Reading a nanobody interface on a PqqD family protein

The surface covered by the binder ran from the edge of a beta strand across a largely hydrophobic patch to the neighbouring helices. It belonged to a PqqD family protein from Hyphomicrobiales, possibly a single domain of that protein, and the binder was a nanobody of 113 residues. All structures and binding effects here were inferred by computation, and none was measured.

Target sequence: MLDLSTMVKKSAAQVSCVLNEEVAVLNVERALYFGLQGVGAYVWDRLEEPRSVAEICDDVLANFDVPPDVCQRDVMGFLDSLSEAGLIETVRA

Starting nanobody: DVQLQASGGGSVQAGGSLRLSCVASQNILDFKSMGWYRQVPGSQRERVALIRPYMTEYAGSVEGRFTISRDNAKNSIYLQMNNLKPEDSAVYYCRADGEGSYWGQGTQVTVSS

Backbone model:
């Protein structure tokens, strides 16, 4: 379970590209295909370097018209899903 | 109790398209995820596609051919199935995951060569 202070970055075990306004991400170890769009594509692009969950939420609030409570829940849920899929990794603080 | 009503199945020639629909009895934003599974007689249900906030996931066997989407105003998800193959023939089930797991009744898809 991620919390607001957790730092995350893209895993080395994935490849991604832009396709039809969507980011397509493949987990090379599991042969699973994922689509990210809208806020998801935006967040994904910001994870080349470690970012805290709180920073990610703040960036989404600054760039998308979403209520703050919805933003935090959906961003945290999204990052949990990426972690479960092996697409991101946590970084020591 | 959550009810899921799937529809849109039918018979189609290989290369054809179908669109499945699944209507939920409650606000679909309350689920962690929704998705489509399929099953042929004698086999386990196979996950075909999932949709979550900001993210979709597909089985490798349907990559590039199937698209899951949702319409929050209609409490519905859809599966657009293009370039259908005989091996796509199955009963397709809608599923929702929240506090529990819920299944719709299946809708038959038959693809003939």
């Amino acid at each position: 379970m991620l919390d607001l202070s957790t730092m995350v970055k893209k895993s080395a075990a994935q490849v991604s590209c832009v396709l039809n306004e969507e980011v397509a991400v493949l987990n090379v170890e599991r042969a699973l295909y994922f689509g990210l769009q809208g806020v998801g594509a935006y967040v994904w692009d910001r994870l080349e370097e470690p970012r805290s969950v709180a920073e990610i939420c703040d960036d989404v609030l600054a760039n998308f018209d979403v209520p703050p409570d919805v933003c935090q829940r959906d961003v945290m849920g999204f990052l949990d899903s990426l972690s479960e899929a092996g697409l991101i990794e946590t970084v020591r603080a | 109790d959550v009810q899921l009503q799937a529809s849109g199945g039918g018979s189609v020639q290989a290369g054809g398209s179908l669109r499945l629909s699944c209507v939920a009895s409650q606000n679909i934003l309350d689920f962690k995820s929704m998705g489509w599974y399929r099953q042929v007689p004698g086999s386990q249900r196979e996950r075909v596609a999932l949709i979550r906030p900001y993210m979709t996931e597909y089985a490798g066997s349907v990559e590039g051919r199937f698209t899951i989407s949702r319409d929050n105003a209609k409490n519905s998800i859809y599966l657009q199935m293009n370039n259908l193959k005989p091996e796509d023939s199955a009963v397709y089930y809608c599923r929702a995951d929240g506090e529990g797991s819920y299944w719709g009744q299946g809708t038959q898809v038959t693809v003939s060569s």

Residues are numbered sequentially along each chain, without an antibody numbering scheme. In the starting model, CDR2 supplied nearly all the contacts. Its Thr56 and Tyr58 paired backbone to backbone with the target's strand, while its Tyr54 and Met55 lay against the hydrophobic patch. Framework residue Glu63 also touched target Tyr33. Every mutation below was made in the binder, and each mutant was built from and compared with the running best, initially the starting nanobody.

Mutant 1. The mutations were Arg52 to Lys, Met55 to Phe, Glu57 to Asp and Tyr58 to Ile. Arg52 had rested against target Ser81, Met55 against Phe34, Leu36, Phe78 and Leu82, and Glu57 against Phe34. Tyr58 had met target Tyr33 through both backbone and side chain. This form of the binder was predicted to grip the target less tightly. It could not be placed reliably, so its contacts were unknown. A rigid ring may have fitted poorly where flexible methionine had been, but any of the four mutations could have contributed.

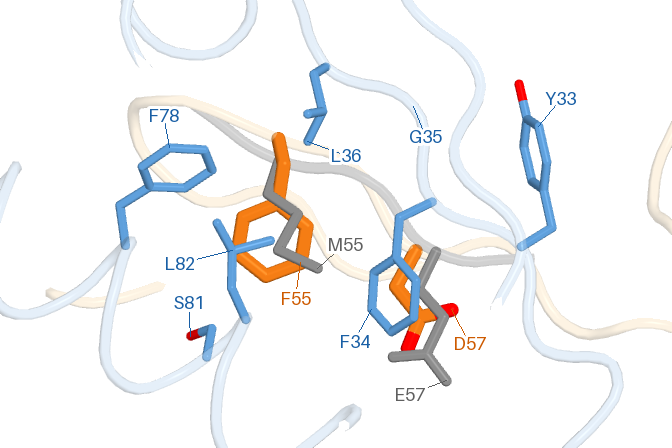
Met55 to Phe and Glu57 to Asp near target Phe34, Leu36, Phe78 and Leu82, with old side chains gray, new ones orange and target residues blue. Each close-up shows one of several predicted models, with close polar atoms joined by dashes; the discussion ignores those that don't recur across predictions.

Mutant 2. Pro53 went to Val, Tyr54 to Lys, Thr56 to Tyr and Tyr58 to Asp. Pro53 had touched target Asp74, and Tyr54 had spanned Val39, Gly40, Asp74, Val75 and Phe78. Thr56 and Tyr58 had been hydrogen bonded to the strand at Gly35 and Tyr33. In predicted binding, the mutant was impaired. No dependable pose emerged. Putting a charged lysine on a mostly nonpolar surface was one plausible cost among several.

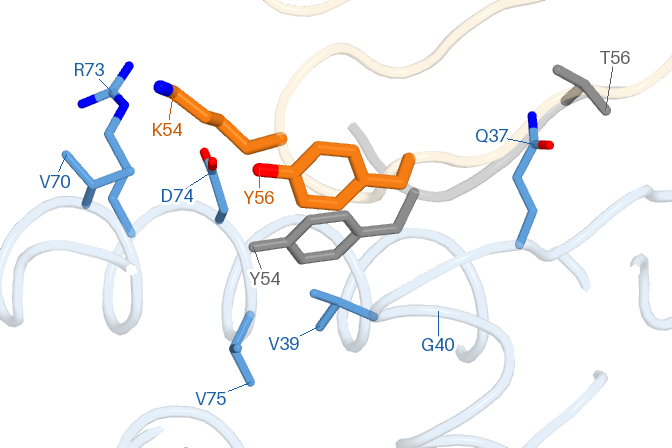
Tyr54 to Lys and Thr56 to Tyr, overlaid on the starting pose, near target Gln37, Val39, Gly40, Asp74 and Val75.

Mutant 3. This mutant combined Leu29 to Gln, Tyr54 to Gly, Met55 to Ile and Glu99 to Trp. Leu29 in CDR1 and Glu99 in CDR3 had made no lasting contact, whereas Tyr54 and Met55 had both leaned on target Phe78 and the residues around it. The computed outcome, set against the running best, was a loss. The binder's position became uncertain. Glycine removed the whole ring at position 54, which probably left hydrophobic surface uncovered, although that mutation was not tested alone.

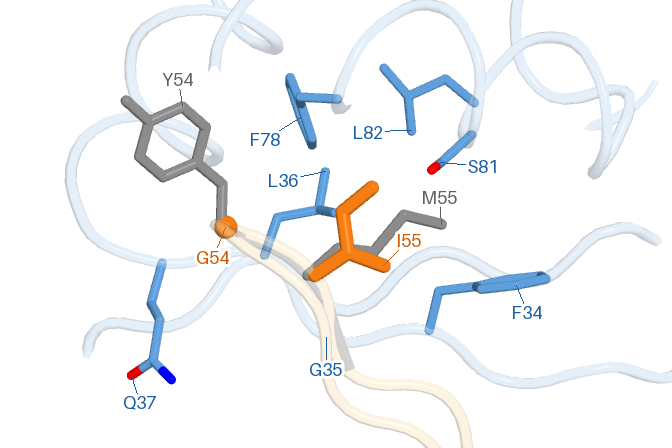
Tyr54 to Gly and Met55 to Ile, overlaid on the starting pose, near target Phe34, Leu36, Phe78 and Leu82.

Mutant 4. Arg52 went to Thr, Thr56 to Lys, Glu57 to Asp and Tyr58 to His. The old residues had contacted target Ser81, Gly35, Phe34 and Tyr33, respectively. Predicted affinity fell relative to the running best, and the model offered no trustworthy arrangement of the pair. Three of the mutations lay in the segment that paired with the target's strand, so they may together have unsettled that pairing.

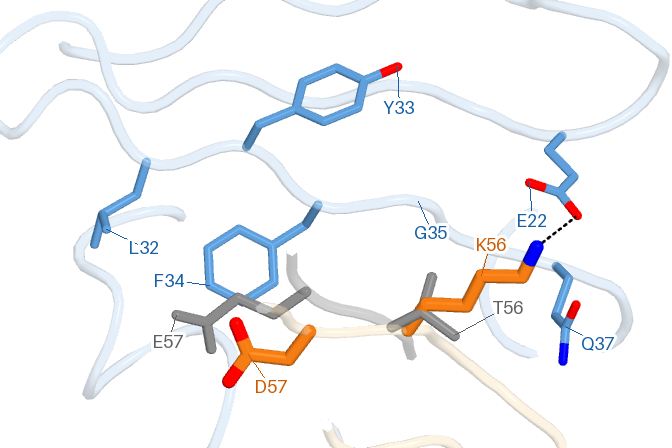
Thr56 to Lys and Glu57 to Asp beside target Glu22, Tyr33, Phe34, Gly35 and Gln37.

Mutant 5. The only mutation was Pro53 to Leu, at a CDR2 position that had touched target Asp74. The Leu53 form was predicted to grip the target far more tightly, and it became the running best. Leucine still lay against Asp74, and binder Tyr54 actually lost its contact with target Val75, so these contacts did not explain the gain. Proline restricts the backbone, and replacing it may have let the loop settle more comfortably.

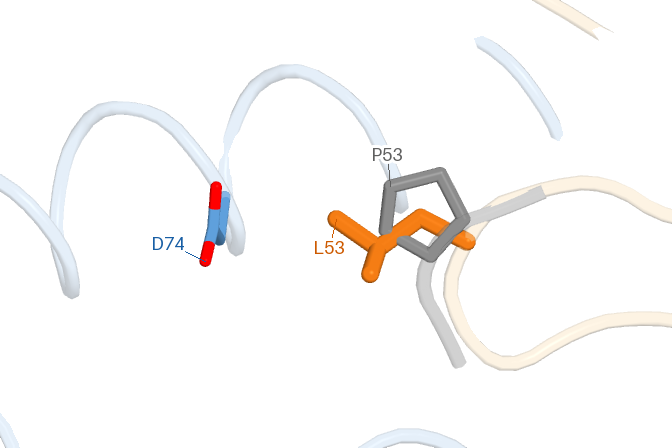
Pro53 to Leu next to target Asp74.

Mutant 6. Thr56 was changed to Ser. In the running best, Thr56 had paired backbone to backbone with target Gly35 and had also hydrogen bonded to Gly35's main chain and to Gln37. Modelled binding was impaired. Serine kept the bonds to Gly35 but lost the one to Gln37. Threonine's extra methyl group favors an extended backbone and restrains its hydroxyl, which may have kept this residue well aligned with the strand.

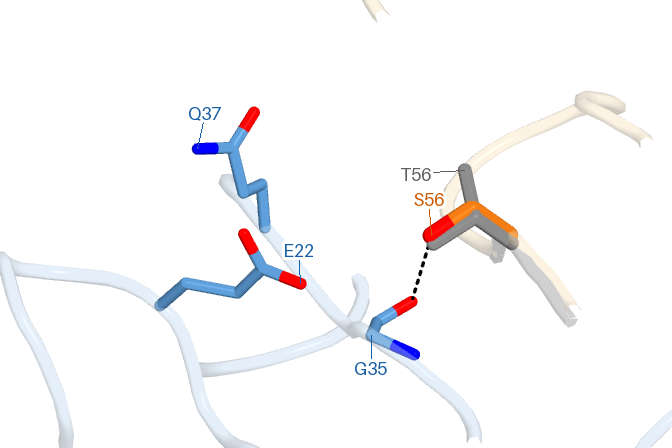
Thr56 to Ser beside target Glu22, Gly35 and Gln37.

Mutant 7. Arg52, which in the running best formed a salt bridge with target Glu84, was changed to Gly. Compared with that design, the predicted outcome was a loss. Glycine made no persistent contact with the target. The likely costs were the removal of a polar side chain able to reach the helix, and perhaps a floppier loop.

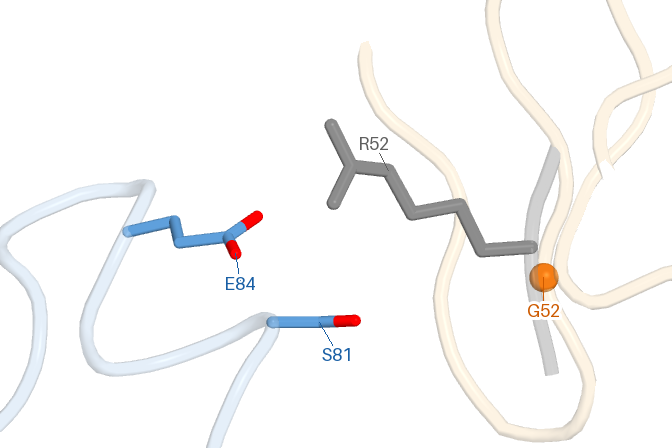
Arg52 to Gly opposite target Ser81 and Glu84.

Mutant 8. The mutations were Arg52 to Ser, Met55 to Glu, Glu57 to Lys and Tyr58 to Phe. Arg52 had paired with target Glu84, and Met55 had nestled among Phe34, Leu36, Phe78, Ser81 and Leu82. Glu57 had touched Phe34, and Tyr58's backbone had bonded to Tyr33. Expected affinity fell steeply relative to the running best, and no credible pose remained. Burying a carboxylate in methionine's greasy pocket would be costly, though the charge reversal at position 57 and the other mutations could also have mattered.

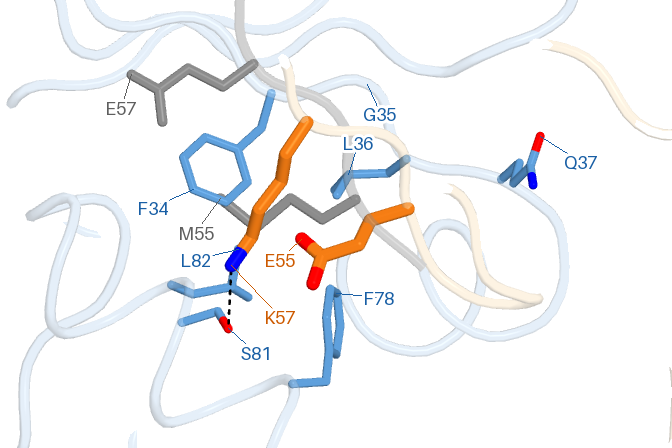
Met55 to Glu and Glu57 to Lys near target Phe34, Leu36, Phe78, Ser81 and Leu82.

Mutant 9. Tyr58 was changed to Arg. In the running best, its contact had been a backbone hydrogen bond with target Tyr33. The Arg58 form was predicted to grip about as tightly, and tyrosine was retained. Arginine preserved the bond and also lay against Tyr33. The position seemed to work mainly through its backbone, which would explain why such different side chains served equally well.

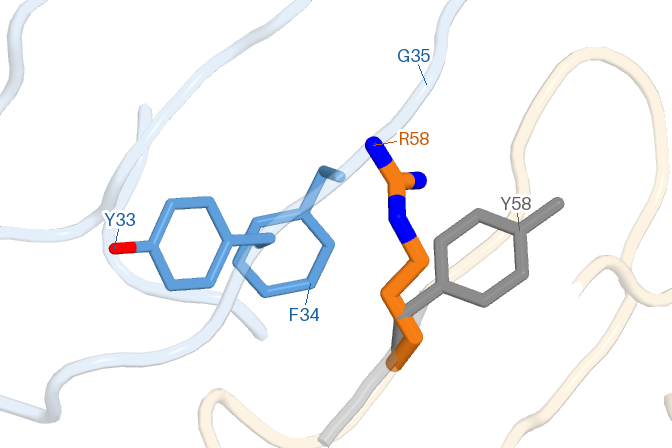
Tyr58 to Arg alongside target Tyr33, Phe34 and Gly35.

Mutant 10. Met55 was changed to Ser, at the position surrounded by target Phe34, Leu36, Phe78, Ser81 and Leu82. Predicted binding was severely impaired, and the binder no longer had a well-defined placement. Because this mutation stood alone, it pointed directly to Met55 as an anchor. A short, polar serine presumably could not fill the hydrophobic space that methionine had occupied.

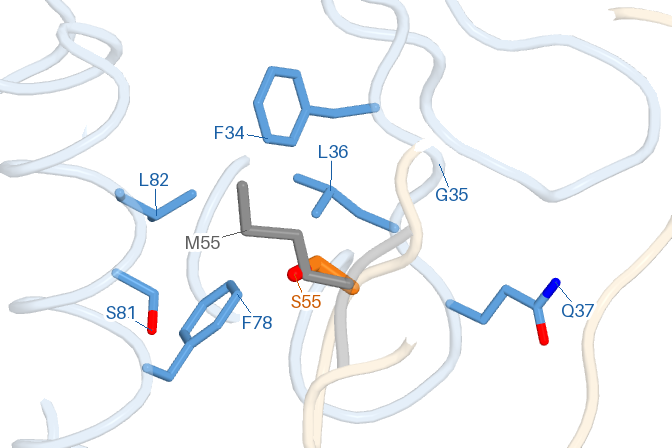
Met55 to Ser amid target Phe34, Leu36, Phe78, Ser81 and Leu82.

Mutant 11. Leu53, lying against target Asp74, was changed to Met. With the running best as the reference, the computed result was a loss. Methionine touched the same residue, so the contacts left the difference unexplained. Leucine's branched shape may have suited the site better than either proline's ring or methionine's more mobile chain.

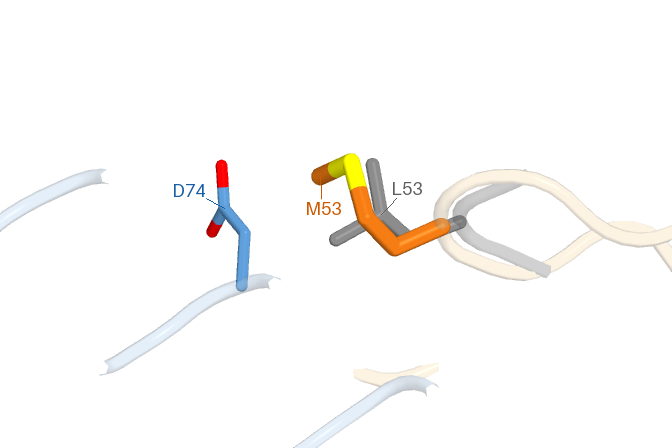
Leu53 to Met next to target Asp74.

Mutant 12. Arg52 went to Tyr, Tyr54 to Ser, Glu57 to Tyr and Tyr58 to His. Tyr54 had covered target Val39, Gly40, Asp74 and Phe78 while its backbone bonded to Gln37. Arg52, Glu57 and Tyr58 had met Glu84, Phe34 and Tyr33, respectively. Predicted affinity dropped far below that of the running best. The complex could not be modelled with confidence. Losing the large ring at position 54 was a plausible cause, but it could not be separated from the other mutations.

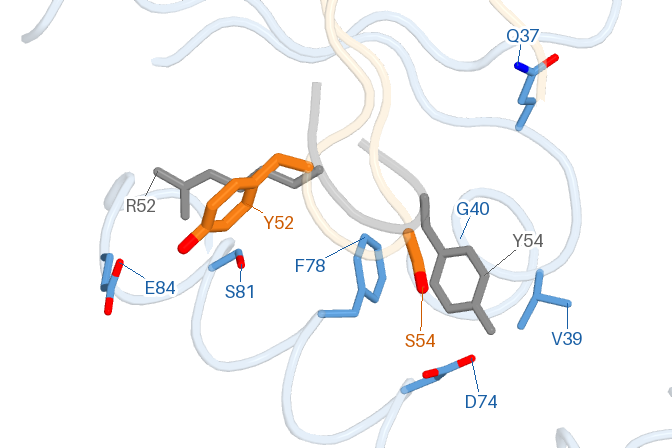
Tyr54 to Ser and Arg52 to Tyr near target Val39, Gly40, Asp74, Phe78, Ser81 and Glu84.

Mutant 13. Tyr54 was changed to Trp, at the position that bonded to target Gln37 and covered Val39, Gly40, Asp74 and Phe78. The Trp54 form was predicted to hold the target much more tightly, and it became the running best, carrying Leu53 with it. Tryptophan kept all of those contacts and reached Val75, which tyrosine had stopped touching in mutant 5. The broader indole ring probably buried more of the nonpolar surface between the helices.

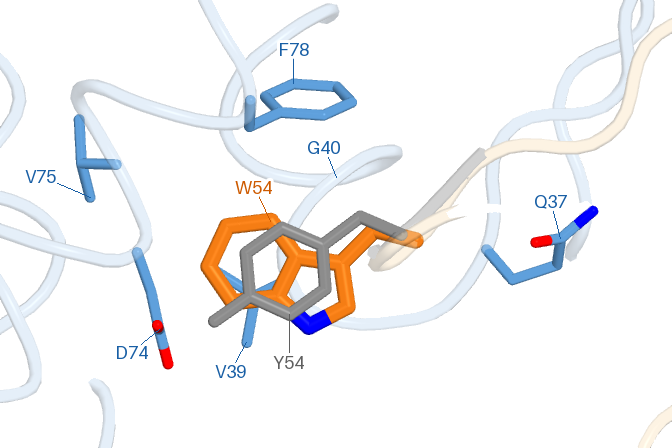
Tyr54 to Trp among target Gln37, Val39, Gly40, Asp74, Val75 and Phe78.

Mutant 14. The mutations were Arg52 to Gly, Leu53 to Ala, Trp54 to Phe and Met55 to Leu. Arg52 had engaged target Ser81 and Glu84, and Leu53 had touched Asp74. Trp54 and Met55 had occupied the hydrophobic patch around Phe78, each with a backbone bond to Gln37. Computed binding was greatly impaired, with no reliable pose. Gly52 had already been unfavorable alone, and smaller or differently shaped side chains at the next three positions may have loosened the fit further.

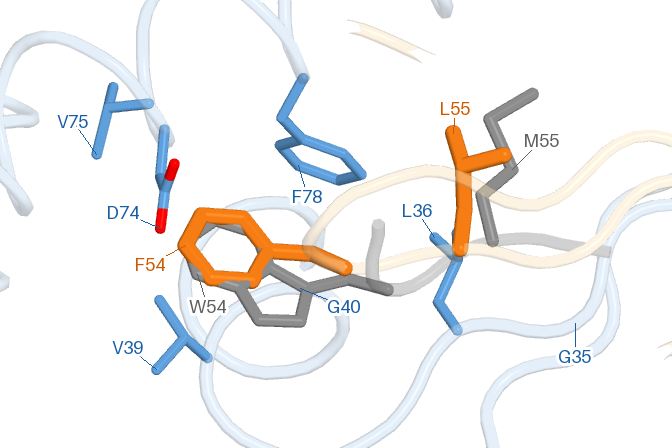
Trp54 to Phe and Met55 to Leu near target Leu36, Val39, Gly40, Val75 and Phe78.

Mutant 15. Lys32 in CDR1, which formed a salt bridge with target Glu84 in the running best, was changed to Arg. The predicted outcome was essentially a wash, and the running best kept its lysine. Arginine made the same salt bridge, suggesting that either long, positive side chain could serve this acidic residue.

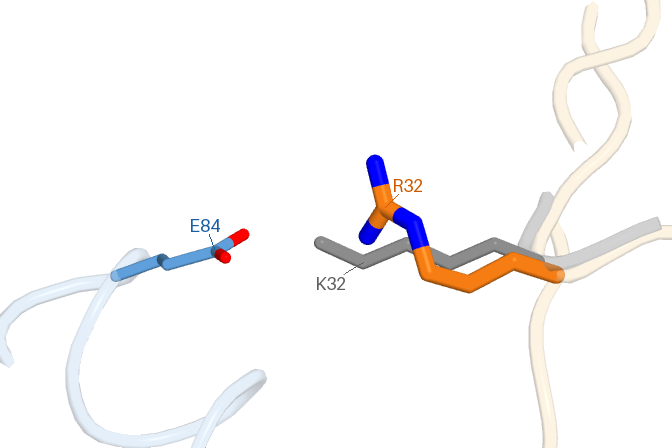
Lys32 to Arg opposite target Glu84.

Mutant 16. Thr56, hydrogen bonded to target Gly35 and Gln37, was changed to His. Modelled affinity fell relative to the running best. Histidine kept the backbone pairing, pressed against Gly35 and hydrogen bonded to Gln37 and, newly, Glu22. However, the side-chain bond to Gly35's main chain disappeared, as did binder Met55's backbone bond to Gln37. With serine also unfavorable, the site appeared to prefer threonine's compact, branched shape, and a new partner did not compensate.

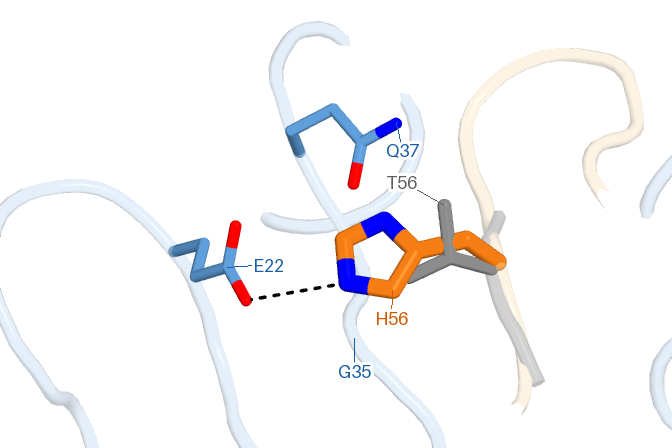
Thr56 to His beside target Glu22, Gly35 and Gln37.

Mutant 17. Glu57, which lay against target Phe34, was changed to Phe. This form of the binder was predicted to grip far less tightly. Phenylalanine still touched Phe34, and binder Tyr58 even gained contact with target Tyr33, so the contacts did not account for the loss. An aromatic neighbour on the target was evidently no guarantee that another ring would suit the position.

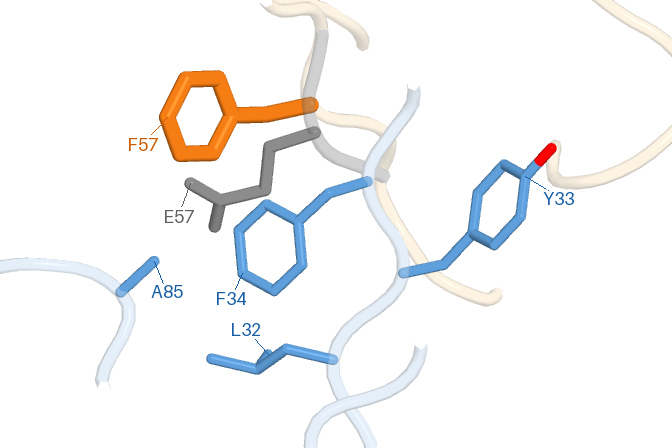
Glu57 to Phe near target Leu32, Tyr33, Phe34 and Ala85.

Mutant 18. The same Glu57, resting on target Phe34, was changed to Asp. Predicted binding was badly impaired. Aspartate kept the Phe34 contact, but binder Arg52 lost its hydrogen bond to target Ser81. Since neither the same charge on a shorter chain nor a hydrophobic ring sufficed, glutamate's length and charge may have been needed together, perhaps to organize neighbouring binder side chains.

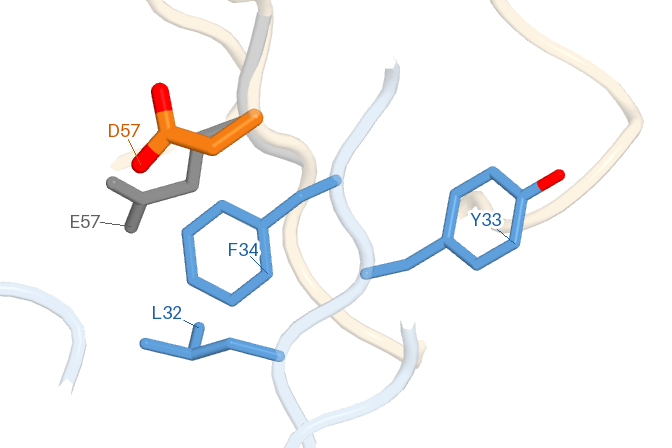
Glu57 to Asp near target Leu32, Tyr33 and Phe34.

Mutant 19. Leu29 went to Ser, Lys32 to Arg, Arg52 to Gln and Ala59 to Ile. Leu29 and Ala59 had made no stable contact. Lys32 and Arg52 had both formed salt bridges with target Glu84, and Arg52 had also touched and hydrogen bonded to Ser81. Against the running best, the predicted outcome was a gain, and all four mutations were kept. Arg32 held Glu84 and added a hydrogen bond to Ser81, while Gln52 bonded only to Ser81. Ile59 just grazed target Leu32 and Tyr33, and Ser29 remained out of contact. Having one positive residue at Glu84 may have eased repulsion within the binder, but no single mutation could be credited, and Arg32 alone had been neutral.

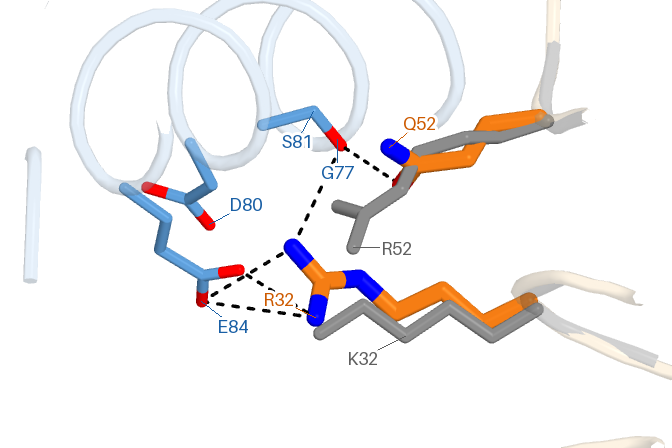
Arg52 to Gln and Lys32 to Arg facing target Gly77, Asp80, Ser81 and Glu84.

Mutant 19 was the best design overall. It differed from the start by Leu29 to Ser, Lys32 to Arg, Arg52 to Gln, Pro53 to Leu, Tyr54 to Trp and Ala59 to Ile. Its predicted binding was far better than the starting nanobody's, and its interface was modelled with confidence.

Final nanobody: DVQLQASGGGSVQAGGSLRLSCVASQNISDFRSMGWYRQVPGSQRERVALIQLWMTEYIGSVEGRFTISRDNAKNSIYLQMNNLKPEDSAVYYCRADGEGSYWGQGTQVTVSS

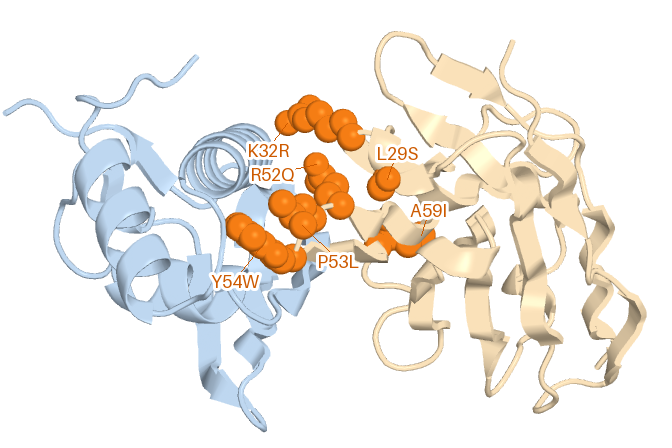
The whole final complex, with the target pale blue, the binder pale orange and the side chains that differ from the start as orange spheres.

For this target, the predictions favored a hydrophobic centre supplied by CDR2. They preferred tryptophan at binder position 54, over target Val39, Gly40, Val75 and Phe78, and methionine at 55, among Phe34, Leu36, Phe78 and Leu82. Leucine at 53, beside target Asp74, did better than proline or methionine. Along the target's strand, they favored backbone pairing from binder positions 56 and 58, with threonine at 56, glutamate at 57 and either tyrosine or arginine at 58. At the polar rim, the best design offered target Glu84 a positive side chain from position 32 and Ser81 a long hydrogen-bonding one from position 52.

The predictions argued against serine at 55, glycine at 52, serine or histidine at 56, and aspartate or phenylalanine at 57. They also disfavored every mutant that rewrote several CDR2 contact residues at once, and they did not reliably reward an added contact.